The starting design was a 72-residue minibinder that rested against a group of β-strands and an adjoining loop on its target, an archease domain-containing protein from Flavobacteriaceae. Nothing described here was measured: the structures, and every effect on binding, came from computational prediction.

Target sequence: MNVVQESRENGKKTTARARNRKRRGLYYGNPQKVYVKALPHTADVETKVYALTYKELFENNLRAMNNILKEGCGDAADHFDCLMRLDISSADPTNLLVDFLSEVLSLSYVQKALFCNIYFSELSNNRIEAQLYGKWIDGFDEEIKGVTYHEAYVKKNDDNIWESHIIFDI

Starting binder sequence: MLTKEELIRLIESDAKVHGFDDPSLSSINELNYSQLYSIVLVMARQAEEAGELSKFSEEDQALMRQIIEENR

The binder's second helix ran along target residues 78 to 83, where a loop leads into a strand. On that helix, Q35 lay against the target's D78, and S38 touched H79 while hydrogen bonding to the backbone of F80. The binder's I39 met the aromatic pair F80 and Y133, V42 covered D81, C82 and L83, and Q46 both leaned on L83 and hydrogen bonded to its backbone.

From the binder's first helix, D14 formed a salt bridge with the target's R85, and H18 rested against the same arginine. In the loop between the helices, F20 sat among target residues R85, S121, E129 and A130, while I28 and L31 lay on Y119. Each step applied one or more binder mutations to the current lead, the best design up to that point, and was judged against it.

The first step, M43L, left the ranking essentially unchanged. The methionine in the second helix had only grazed the target's L83, and leucine did the same. Exchanging one hydrophobic side chain for another at the fringe of the interface apparently mattered little, and the starting design remained the current lead.

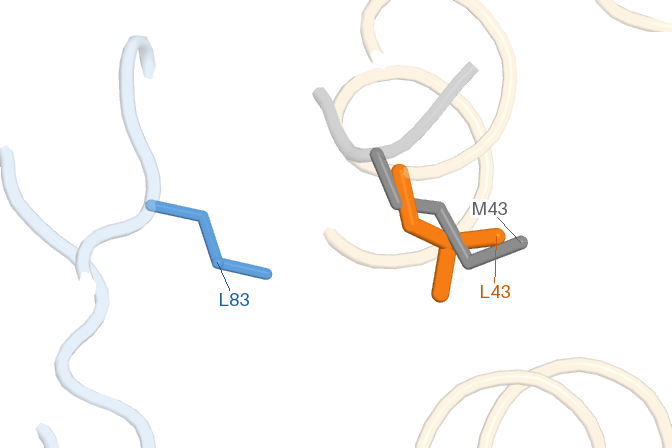
M43L beside the target's L83, with the old side chain in gray, the new one in orange and the target in blue. The close-ups each come from a single predicted structure, whose polar contacts are dashed; some don't hold up in repeat predictions, and the text doesn't count them.

L31R and V42S came next, and together they ranked worse. The binder's L31 had lain against the target's Y119, and V42 had covered the stretch from D81 to L83. The variant could not be placed reliably, so its own contacts were unknown. Both mutations replaced a nonpolar contact with a polar or charged group, which could explain the decline, but their effects could not be separated. Neither was kept.

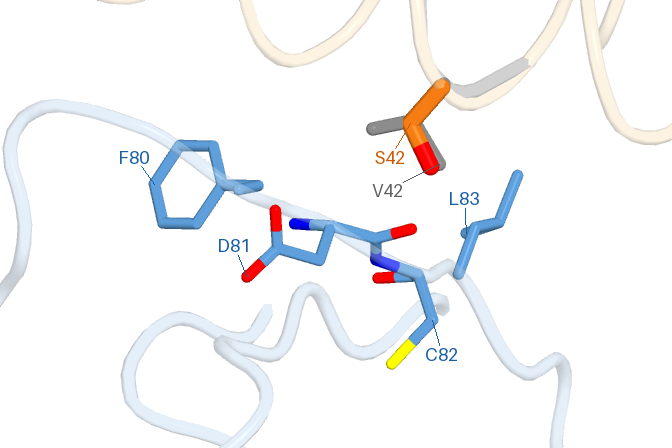
V42S with target residues F80, D81, C82 and L83, the variant overlaid on the earlier design's pose.

The pairing of S34Y with Q46V was predicted to be tolerated, with no real gain. In the second helix, S34 had hardly reached the target's D78, whereas tyrosine lay against both D78 and H79. Valine at binder position 46 still touched L83 but, lacking a polar group, gave up the hydrogen bond to its backbone. The binder also shifted, and its F20 lost touch with the target's R85 and E129. Gains and losses may have cancelled, and the current lead stood.

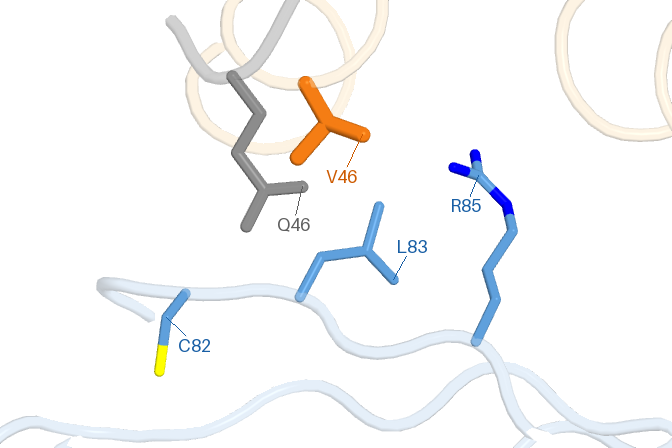
Q46V with target residues C82, L83 and R85.

A step combining S27A and I39D scored below the current lead. The binder's loop residue S27 had only brushed the target's Y119, while I39 had been seated against F80 and Y133. No dependable pose emerged for the variant. Aspartate is costly to remove from water and offers aromatic rings little nonpolar surface, so I39D was the likelier cause, although it was not tested alone. The pair was dropped.

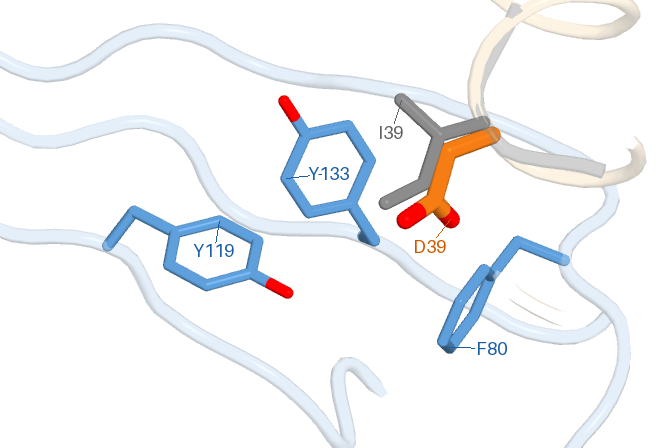
I39D with target residues F80, Y119 and Y133, the variant overlaid on the earlier design's pose.

With D21Y and I39Y, the design ranked lower and was set aside. D21, in the binder's loop, had made only glancing contact with the target's S121, and the position of the mutated binder was uncertain. Tyrosine at position 39 retained a large nonpolar surface, but its ring may have been too bulky for the space by the target's F80 and Y133. Read with the previous step, this suggested a site sensitive to both polarity and shape, though the tyrosine at position 21 could also have been responsible.

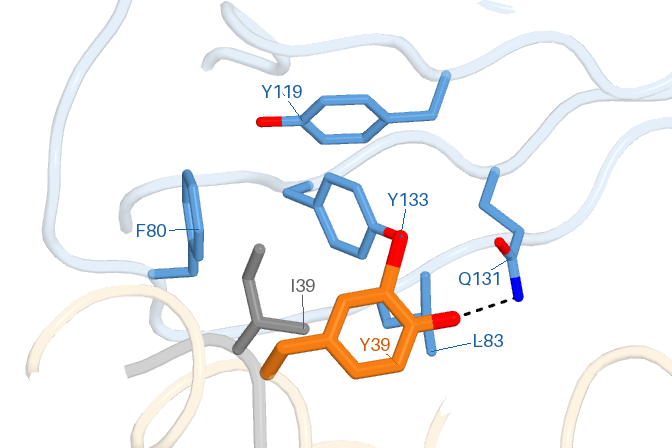
I39Y with target residues F80, L83, Y119, Q131 and Y133.

D14Q together with S38Y was predicted to be damaging. Glutamine lacks the charge that had let the binder's D14 form a salt bridge with the target's R85. At position 38, a large ring replaced the small serine that had fitted against H79 and bonded to the backbone of F80. Either change could have unsettled the interface, and the prediction gave no clear placement to decide between them. Both were discarded.

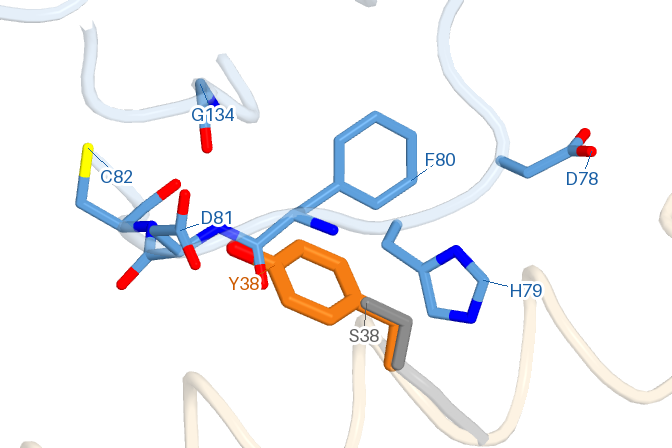
S38Y with target residues D78, H79, F80, D81, C82 and G134, the variant overlaid on the earlier design's pose.

The mutations A15D and S24R scored level with the current lead. A15, in the first helix, had been just within reach of the target's Q131, and aspartate now hydrogen bonded to it. In the binder's loop, S24 had skimmed the target's F120 and S121, whereas the longer arginine stretched across Y119 and Q131 and hydrogen bonded to Y133. The added contacts did not explain the flat result. Perhaps they only repaid the cost of drawing charged groups out of water. The pair was not carried forward.

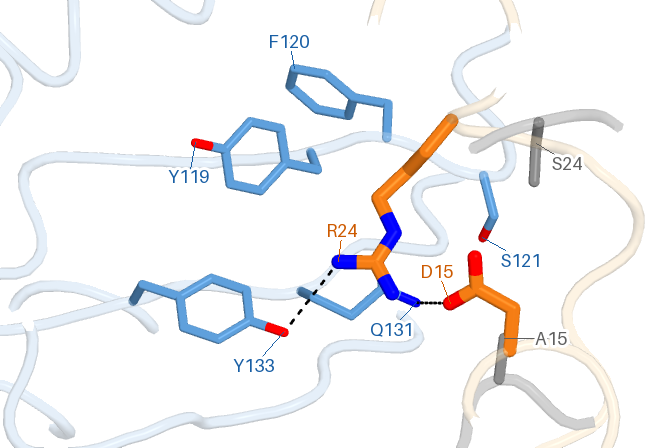
S24R and A15D with target residues Y119, F120, S121, Q131 and Y133.

Introducing Q35R and S38T gave a design that ranked worse. The binder's Q35 had rested on the target's D78, so an arginine there might have formed a salt bridge, but the variant had no trustworthy pose in which to find one. Threonine preserved the hydroxyl of S38 while adding a methyl group, which could have crowded the target's H79 and F80, and its branched shape is also less suited to a helix. Neither mutation could be singled out, and neither was retained.

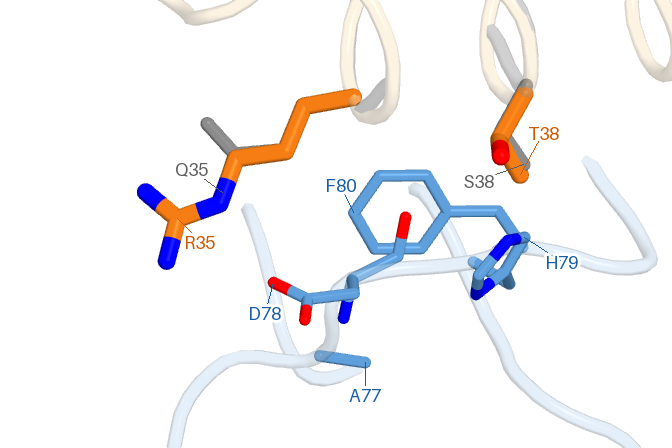
Q35R and S38T with target residues A77, D78, H79 and F80, the variant overlaid on the earlier design's pose.

On its own, H18E ranked below the current lead and was rejected. The histidine in the first helix had lain against the target's R85, and the glutamate variant could not be docked with any certainty. An acid beside an arginine looks attractive, but R85 already had a partner in the binder's D14. Another negative charge one helical turn from that aspartate may have brought more repulsion than benefit.

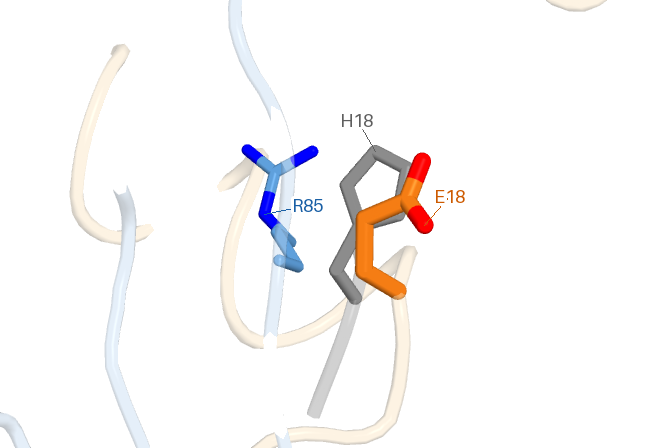
H18E next to the target's R85.

S38M, also made alone, was predicted to be damaging. Methionine could not reproduce the serine's hydrogen bond to the backbone of the target's F80, and it needed more room beside H79. Although the resulting pose was unresolved, this step tied a loss directly to position 38. The tyrosine and threonine variants pointed the same way, suggesting that the site called for a very small hydrogen-bonding side chain. Serine stayed.

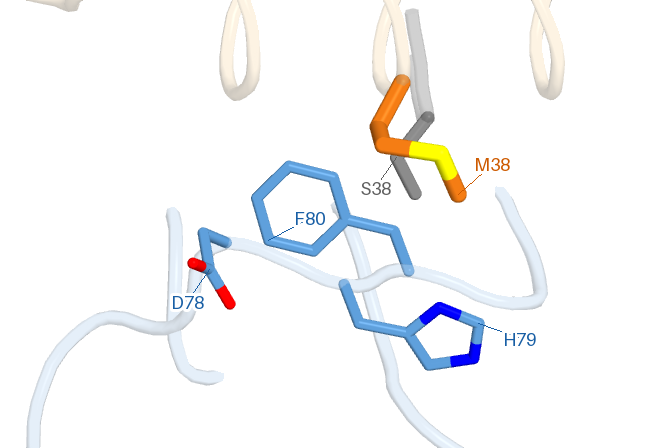
S38M with target residues D78, H79 and F80.

H18A made no appreciable difference to the ranking. It removed the ring that had touched the target's R85, and the variant's placement was doubtful, so the tie deserved caution. Still, since alanine was tolerated and glutamate was not, the trouble with H18E probably lay in the added acid more than in the missing histidine. The current lead kept H18.

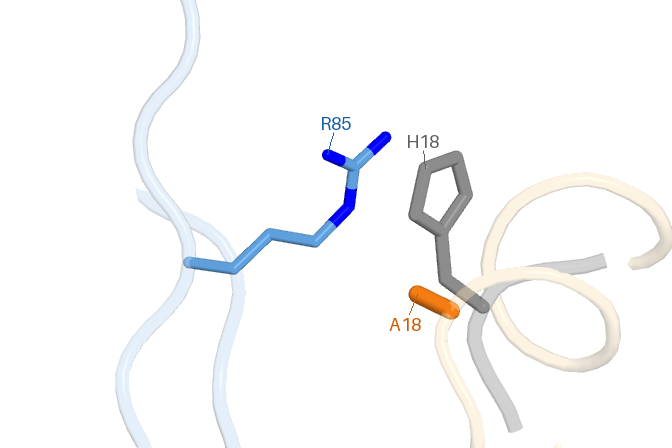
H18A next to the target's R85.

The next step, Q46E, ranked about even with the current lead. Glutamate has nearly the shape of glutamine, but lacks the amide that can donate a hydrogen bond, the likely link to the backbone of the target's L83. The modelled pose was too uncertain to show what took its place. As with the earlier valine variant, the tie hinted that this bond contributed little, and the mutation was not adopted.

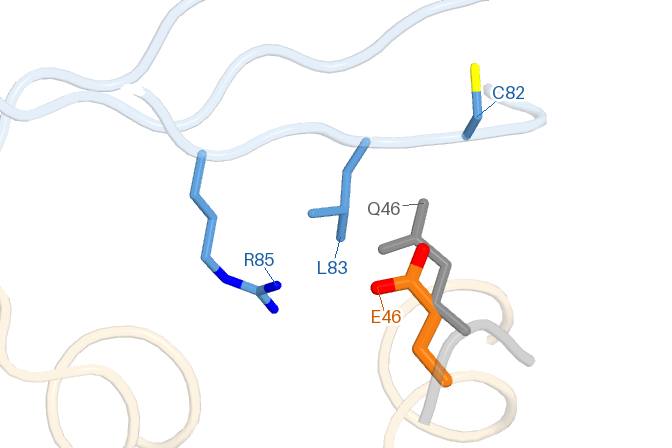
Q46E with target residues C82, L83 and R85.

Q46Y scored far above the current lead. Where glutamine had touched the target's L83 and bonded to its backbone, tyrosine lay against both L83 and R85. A broad ring can cover a leucine and the long stem of an arginine together, which may explain why it outdid the smaller valine and glutamate.

The whole binder moved as well. Its H18 gained a hydrogen bond to the target's R85, F20 left R85 and E129 for Y119, and D21 formed a salt bridge with K55, while the bridge from D14 to R85 broke. The gain belonged to this single mutation, though some of it may have come through the new pose. The Q46Y design became the current lead.

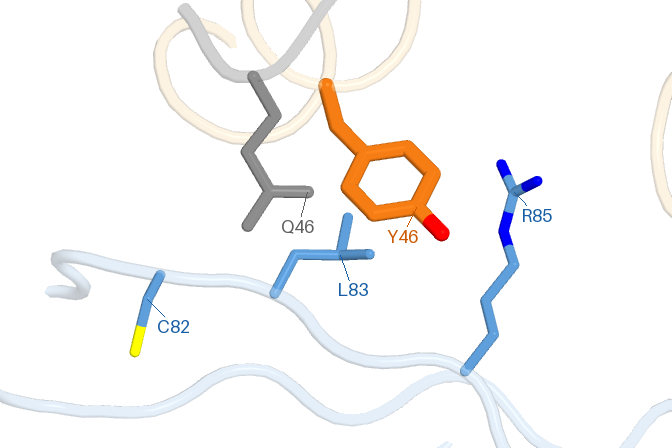
Q46Y with target residues C82, L83 and R85.

Applied to that design, D21G and Y46E ranked lower. The binder's D21 had held the salt bridge with the target's K55 and a backbone-to-backbone hydrogen bond with F120. Glycine instead bonded through its backbone to S121 and E129. Glutamate at position 46 stayed on the target's L83 and traded the ring's contact with R85 for a salt bridge.

The pose changed again, restoring the bridge from the binder's D14 to R85 at the expense of its hydrogen bond to Q131. F20 moved from the target's Y119 and Q131 to R85 and L86. Since glutamate at 46 had earlier only matched glutamine, losing the tyrosine was a plausible cause of the drop, though the flexibility of glycine may have contributed. The Q46Y design remained the current lead.

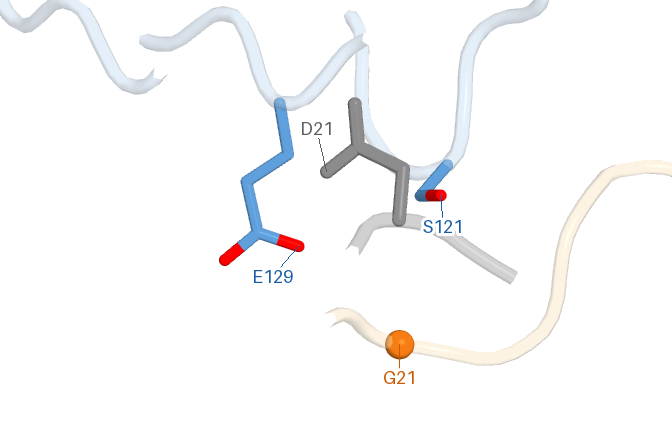
D21G with target residues S121 and E129, the earlier binder overlaid on the new pose.

D21S combined with L31S was predicted to be strongly advantageous. Serine at position 21 gave up the aspartate's links to the target's K55 and F120. Like glycine, it bonded through its backbone to S121 and E129, but its hydroxyl also hydrogen bonded to E129, a carboxylate that an aspartate would tend to repel. The binder's L31 no longer had a stable contact in the current lead, so there was probably little to lose there, and S31 just skirted the target's Y119.

As the binder resettled, D14 regained its salt bridge with the target's R85, and F20 returned from Y119 to R85 and E129. Binder residues Y46 and E52 lost their respective packing and salt bridge with R85. The contacts suggested S21 as the main contributor, but neither mutation was tried alone. Both were carried forward.

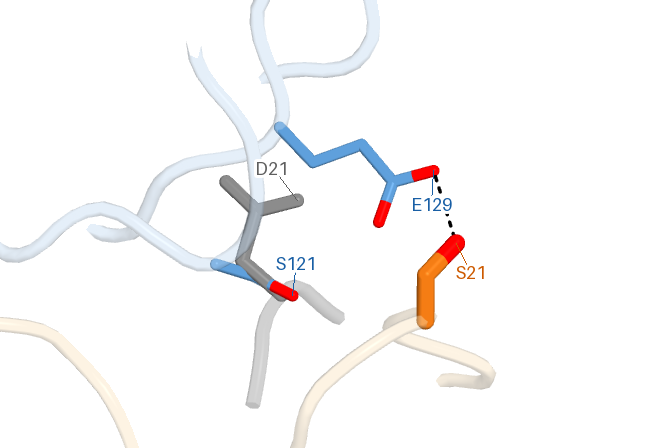
D21S with target residues S121 and E129, the earlier binder overlaid on the new pose.

The best design overall thus carried D21S, L31S and Q46Y. It ranked far higher than the starting design, and its interface was predicted with confidence.

Final binder sequence: MLTKEELIRLIESDAKVHGFSDPSLSSINESNYSQLYSIVLVMARYAEEAGELSKFSEEDQALMRQIIEENR

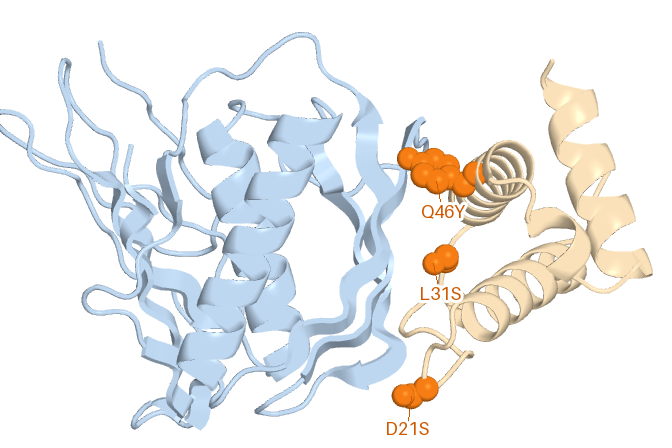
The whole final complex, with the target in pale blue, the binder in pale orange and the side chains that differ from the start as orange spheres.

Against this target, the predictions favor a helix that fits closely along residues 78 to 83. The clearest preference was for tyrosine at binder position 46, which ended up lying on the target's C82 and L83 and hydrogen bonding to the L83 backbone. Position 38 favored a small serine bonded to the backbone of F80. Compact hydrophobic residues appeared to suit positions 39 and 42, against the target's F80 and Y133 and their neighbors, although those positions were changed only in pairs.

The favored design also surrounded the target's R85 with an acid at binder position 14, a histidine at 18 and an aromatic ring at 20. Its loop followed target residues Y119 to S121, with a small hydroxyl side chain at position 21 reaching E129, backbone hydrogen bonds from D22 and S26, and nonpolar contact from L25 and I28.

The predictions argue against enlarging position 38 or adding an acid at 18 and, less firmly, against charge or bulk at 39 and a polar residue at 42. Extra contacts from positions 15, 24 and 34 brought no net predicted benefit in the combinations tried, so a close, chemically matched fit appeared to count for more than simply touching more of the target.